Scientist: Our target is a bacterial anti-sigma factor antagonist: MTKANLVIQSIREVTVVNFEDSSILDTLQIQTIGDALYDLVDNRNCRKLILDFSKVRFLSSSALGMLITLRKKAAAIKGELTICSMRDDLRKVFTISRLDKLFNFYKNEEEALNAFGVIGI

We start from this 70-residue minibinder: SNETPEERALRLERQRRKQPINPRLDELFGRWAEWVRNGGRGSKAAYRQLLEDIFASVDELIEVIDEELQ

Co-folded model of the target and the binder:
Amino acid sequence: MTKANLVIQSIREVTVVNFEDSSILDTLQIQTIGDALYDLVDNRNCRKLILDFSKVRFLSSSALGMLITLRKKAAAIKGELTICSMRDDLRKVFTISRLDKLFNFYKNEEEALNAFGVIGI
Amino acid sequence: SNETPEERALRLERQRRKQPINPRLDELFGRWAEWVRNGGRGSKAAYRQLLEDIFASVDELIEVIDEELQ
Repeated sequence: MTKANLVIQSIREVTVVNFEDSSILDTLQIQTIGDALYDLVDNRNCRKLILDFSKVRFLSSSALGMLITLRKKAAAIKGELTICSMRDDLRKVFTISRLDKLFNFYKNEEEALNAFGVIGI
Repeated sequence: SNETPEERALRLERQRRKQPINPRLDELFGRWAEWVRNGGRGSKAAYRQLLEDIFASVDELIEVIDEELQ
């Protein structure tokens, strides 16, 4: 099975996911990433997730669909999905599509961790 | 894993259905990017229609996702 190009770390009860690809455009790539992230919620009961987009320059609509699905899965187990370090041009895609109202955005991992109550790391 | 090949195939097919491909939305984002690249030159009515088309396509994407998660 092909592994997603992700770095996944746990800090207390928070799962921090770093995308290592600069482009998340390919359907198979997105399915592979989605499988890994859905597993965190569906099978590992990870309820507090931070998705770090610091290396990501391009997203397709399929990647947006994957994020919406992940958000809904997290919400179903009373969890929360947050996004950090997203480039301004990618943020605009969320704004013009009104998807920005579905997600909480933070400048960086530190601020996202602070929002979950993880301080002094 | 105790997952059989048949169980894996079903899981992957369900995941494929929950990862909808929306080529219209990709096309609409491309048109939006072109509008921005051209300095926003053009009819304000055309731009408003582009945004409304984006909203409708996103609503369709969300509806498909909701149906697949039921």

Where does it sit?

Colleague: Two binder helices cover a mostly helical site, around target Ser60 to Lys73 and Lys92 to Leu99. All structures and binding effects here are computed, not measured.

Scientist: Would a variant with valine in place of Gln19 and tyrosine in place of Ile65 improve our binder?

Colleague: No, a large predicted setback. Gln19 hydrogen-bonds to target Tyr38, while Ile65 nestles against target Gly65, Ile68, Thr69 and Lys72. Tyrosine may be too bulky there, but the variant cannot be placed reliably, and either mutation could be responsible.

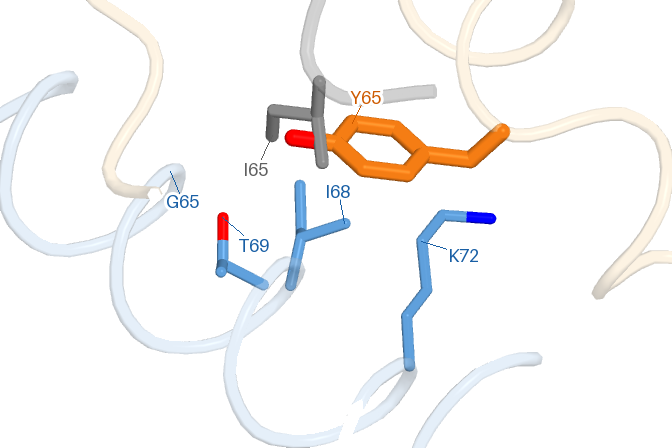
Tyrosine (orange) in place of Ile65 (gray), overlaid on the earlier pose beside target Gly65, Ile68, Thr69 and Lys72 (blue). Throughout, dashed lines are the polar contacts of just the one model drawn; the description keeps to bonds found in a majority of the models.

Scientist: Would glutamine in place of Leu25 be worth keeping?

Colleague: No, predicted binding declines sharply. Leu25, on the first helix, rests against target Ser61. With glutamine no convincing arrangement emerges, suggesting this spot suits a nonpolar side chain.

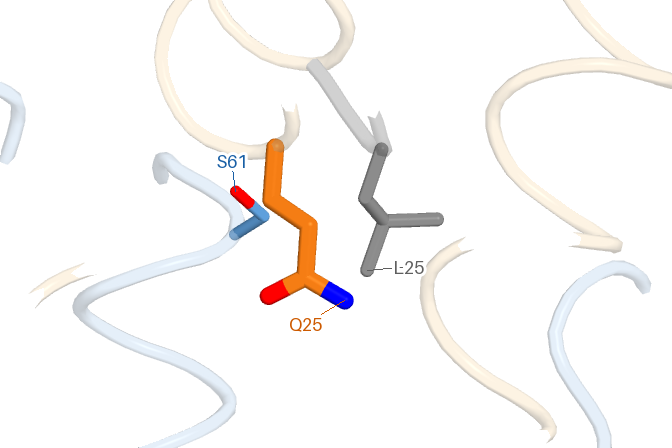
Glutamine in place of Leu25, beside target Ser61.

Scientist: True or false: with histidine in place of Trp32, binding weakens.

Colleague: False; it is predicted to bind better, so this becomes the working design. Tryptophan touches target Lys92 and Ile96, histidine here only Ile96. The smaller ring may let the binder resettle: its Asn22 gains a hydrogen bond to target Ser62 and its Leu69 reaches target Lys73, though its Leu61 eases off target Gly65.

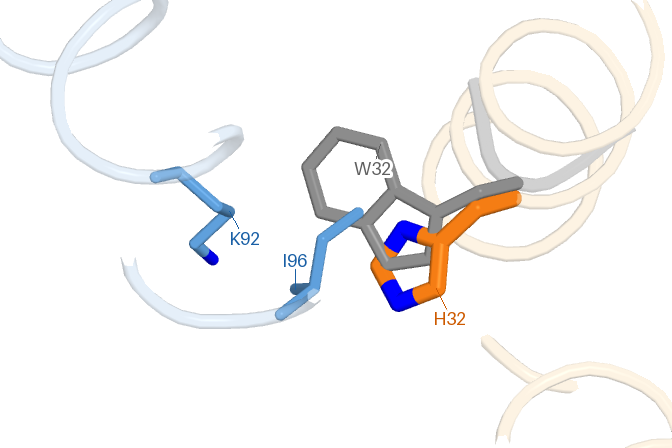
Histidine in place of Trp32, beside target Lys92 and Ile96.

Scientist: Does isoleucine in place of Phe29, with leucine in place of Ile54, cost us anything?

Colleague: Yes, predicted binding drops. Phe29 spans target Leu64, Val93, Ile96 and Ser97; isoleucine reaches only Val93 and Ile96. Position 54 keeps its partners, so poorer coverage of this largely hydrophobic patch is plausible, though the mutations aren't separated.

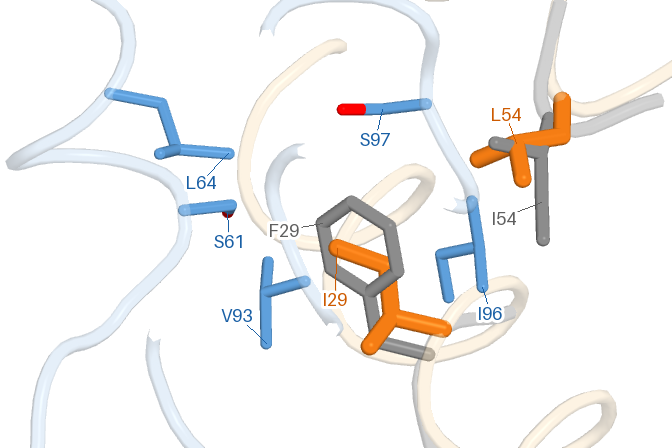
Isoleucine in place of Phe29 and leucine in place of Ile54, near target Leu64, Val93, Ile96 and Ser97.

Scientist: What is the expected outcome of alanine in place of Leu61?

Colleague: Probably much weaker binding. Leu61, on the second helix, only grazes target Gly65 and Ile68, and alanine makes no lasting contact. Binder Asn22 also loses target Ser62, so leucine may help position the helices.

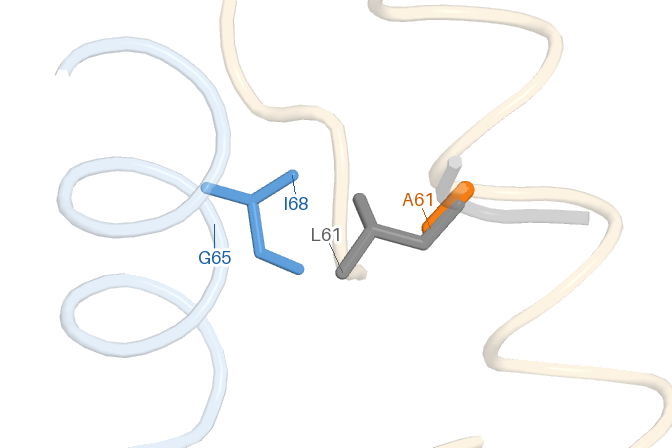
Alanine in place of Leu61, near target Gly65 and Ile68.

Scientist: Would serine in place of Asp26 and tryptophan in place of Asp66 improve on the working design?

Colleague: No, a major predicted setback, with no trustworthy placement. Asp26 hydrogen-bonds to the backbone and side chain of target Ser61, and Asp66 forms a salt bridge with target Lys72. Removing both carboxylates may cost the binder its polar anchors.

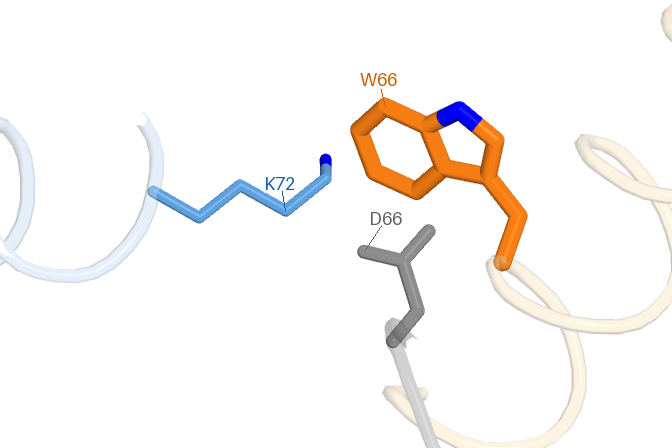
Tryptophan in place of Asp66, overlaid on the earlier pose beside target Lys72.

Scientist: Would leucine in place of Asn22 and arginine in place of Phe55 be worth adopting?

Colleague: Yes, predicted binding improves, and both carry forward. Leu22 gives up the hydrogen bond to target Ser62 but keeps the backbone one to Ser61. Phe55 lies against target Arg98; arginine also touches target Ser97 and hydrogen-bonds to the backbone of Ile96. That may outweigh having like charges close together, but neither mutation can be credited alone.

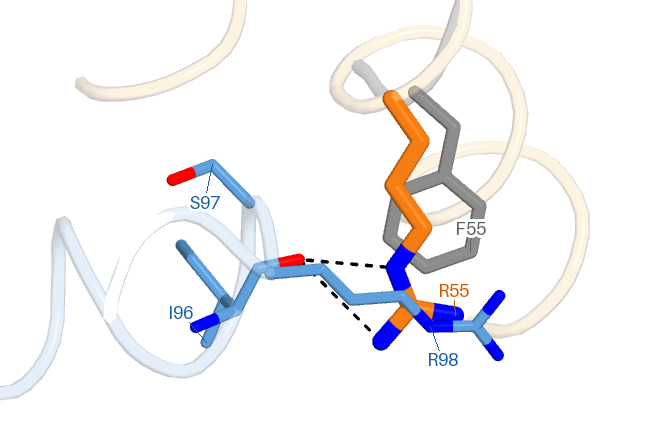
Arginine in place of Phe55, beside target Ile96, Ser97 and Arg98.

Scientist: True or false: valine in place of Pro20 leaves us binding less well.

Colleague: False; modelled binding is better, and valine joins the working design. Neither residue holds a target contact, although binder Ile65 regains target Lys72, which slips away with the preceding mutations. Replacing proline may make the first helix more regular.

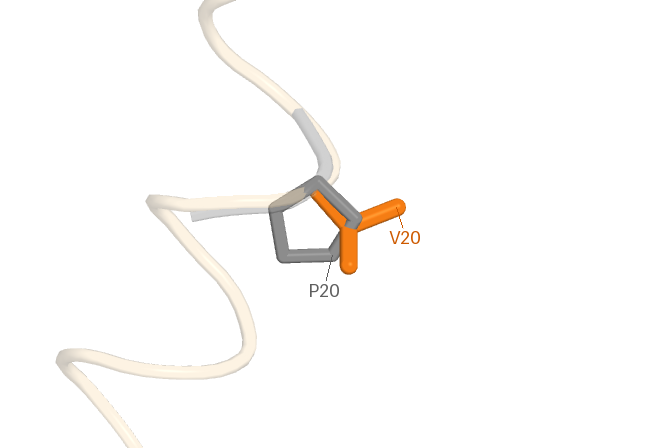
Valine in place of Pro20, with no target residue close enough to show.

Scientist: Is there a cost to serine in place of Leu61?

Colleague: Yes, a large predicted loss. Leucine just skims target Gly65 and Ile68, yet the serine variant finds no dependable position. As with alanine, hydrophobic bulk here seems to support the binder's shape.

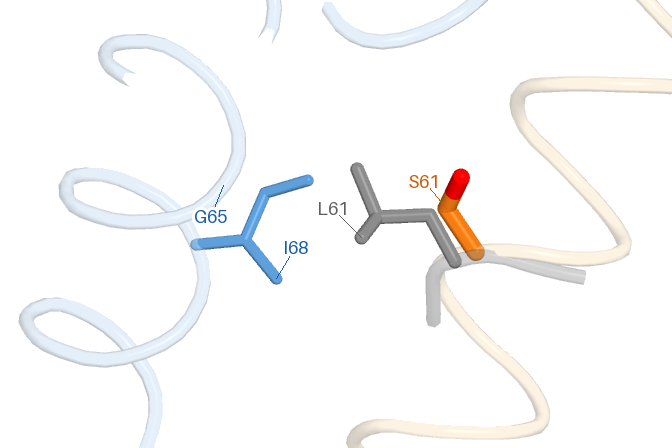
Serine in place of Leu61, near target Gly65 and Ile68.

Scientist: What should we expect from threonine in place of Arg55 and glutamine in place of Ile65?

Colleague: Probably greatly diminished binding. Threonine loses arginine's hydrogen bond to target Ile96. Glutamine hydrogen-bonds to target Gly65 and Thr69 but lacks isoleucine's contact with Lys72. The new bonds may not repay the cost of taking a polar group out of water, though either mutation could drive the loss.

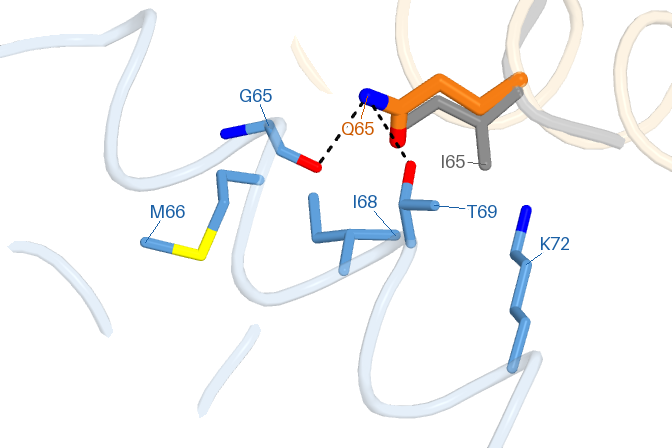
Glutamine in place of Ile65, beside target Gly65, Ile68, Thr69 and Lys72.

Scientist: Would switching to phenylalanine in place of Leu25 and threonine in place of Arg55 help?

Colleague: No, the predicted setback is large. Phenylalanine keeps target Ser61 and adds Leu64, but threonine merely brushes target Arg98, and binder Leu51 loses target Ile96. Threonine may simply be too short, although neither variant carrying it isolates its effect.

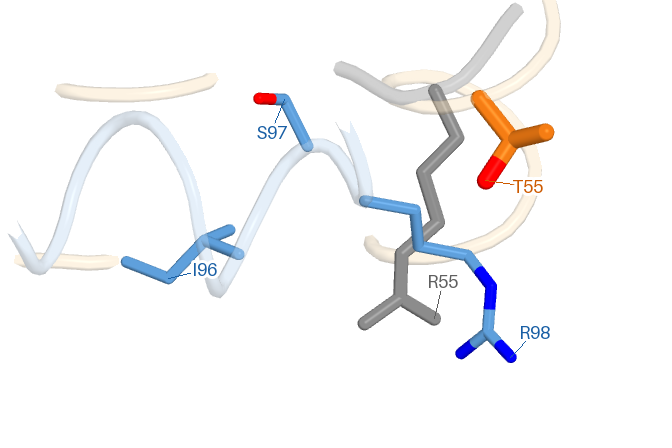
Threonine in place of Arg55, near target Ile96, Ser97 and Arg98.

Scientist: Is lysine in place of Leu25 worth keeping?

Colleague: No, computed binding falls steeply. Lysine trades leucine's packing against target Ser61 for a hydrogen bond to its backbone, while binder Leu22 loses target Ser61 and Ser62. Together with glutamine, this suggests polar side chains unsettle this region.

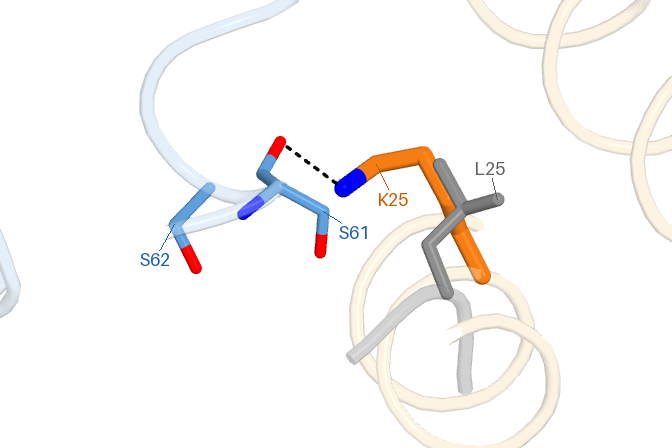
Lysine in place of Leu25, beside target Ser61 and Ser62.

Scientist: True or false: lysine in place of Leu51 weakens binding.

Colleague: False; it is predicted to bind about as well. Both touch target Ile96, lysine perhaps through its hydrocarbon stem. Binder Phe29 loses target Ile96 and binder Ile65 loses target Lys72, without evident penalty. The working design keeps leucine.

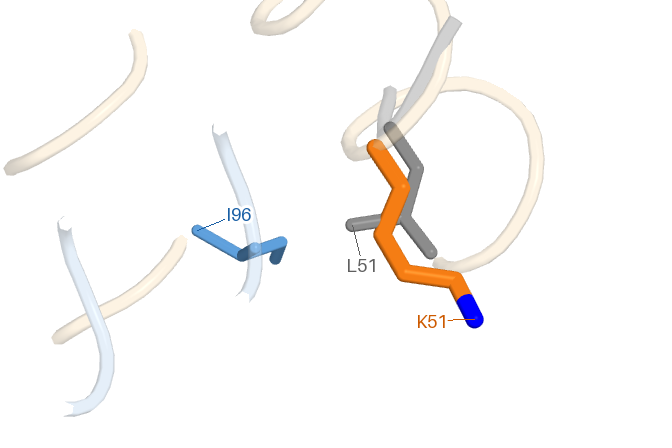
Lysine in place of Leu51, beside target Ile96.

Scientist: Does valine in place of Ile54 cost anything?

Colleague: No, predicted binding holds. Valine keeps target Ser97 and also meets Ile96, so a smaller branched side chain appears sufficient. Without a gain, isoleucine stays.

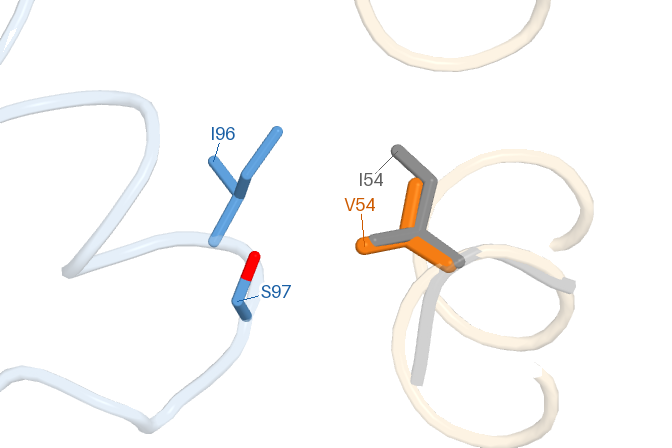
Valine in place of Ile54, beside target Ile96 and Ser97.

Scientist: What is expected of leucine in place of Val36?

Colleague: Probably unchanged binding. Both scarcely reach target Lys92, so this edge position seems to contribute little. Valine remains.

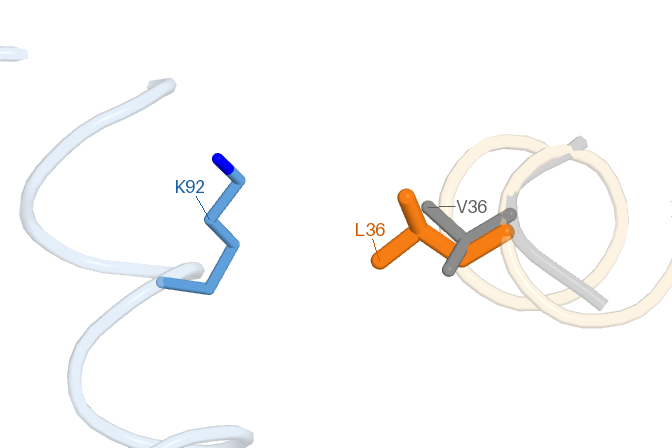
Leucine in place of Val36, near target Lys92.

Scientist: Would glutamine in place of Asp26 and tyrosine in place of Asp66 be an improvement?

Colleague: No, a predicted setback. Glutamine preserves the hydrogen bonds to target Ser61, while tyrosine leans on target Lys72 without the salt bridge. The lost charge pairing is a plausible cause, but it isn't isolated.

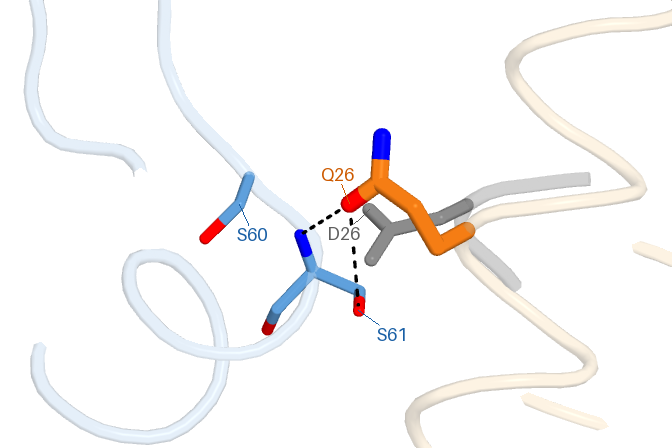
Glutamine in place of Asp26, beside target Ser60 and Ser61.

Scientist: Which design is best overall?

Colleague: The one carrying Val20, Leu22, His32 and Arg55, predicted to bind far better than the start, with a confidently modelled interface: SNETPEERALRLERQRRKQVILPRLDELFGRHAEWVRNGGRGSKAAYRQLLEDIRASVDELIEVIDEELQ

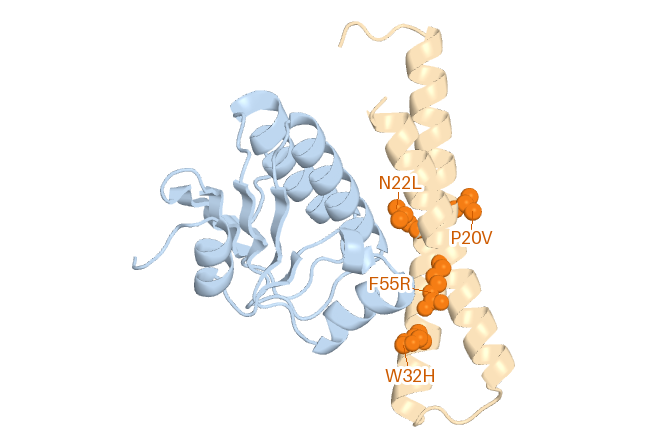
The final complex, with the target pale blue, the binder pale orange and side chains differing from the start as orange spheres.

Scientist: So what does this target want from a binder?

Colleague: The predictions favor hydrophobic coverage with polar anchors. On the binder, that means aromatic Phe29 over the patch around target Val93 and Ile96, aliphatic Leu25 against target Ser61, and Ile65 beside target Ile68. The apparent anchors are Asp26 hydrogen-bonding to target Ser61, Asp66 pairing with target Lys72, and the long Arg55 reaching the backbone of target Ile96. Except for Leu25, those preferences rest on paired mutations.

They also favor histidine over tryptophan at binder position 32 and valine over proline at 20, while 36, 51 and 54 tolerate the changes tried. Avoid polar residues at 25, replacing both aspartates, and shrinking Leu61, however little of the target it touches.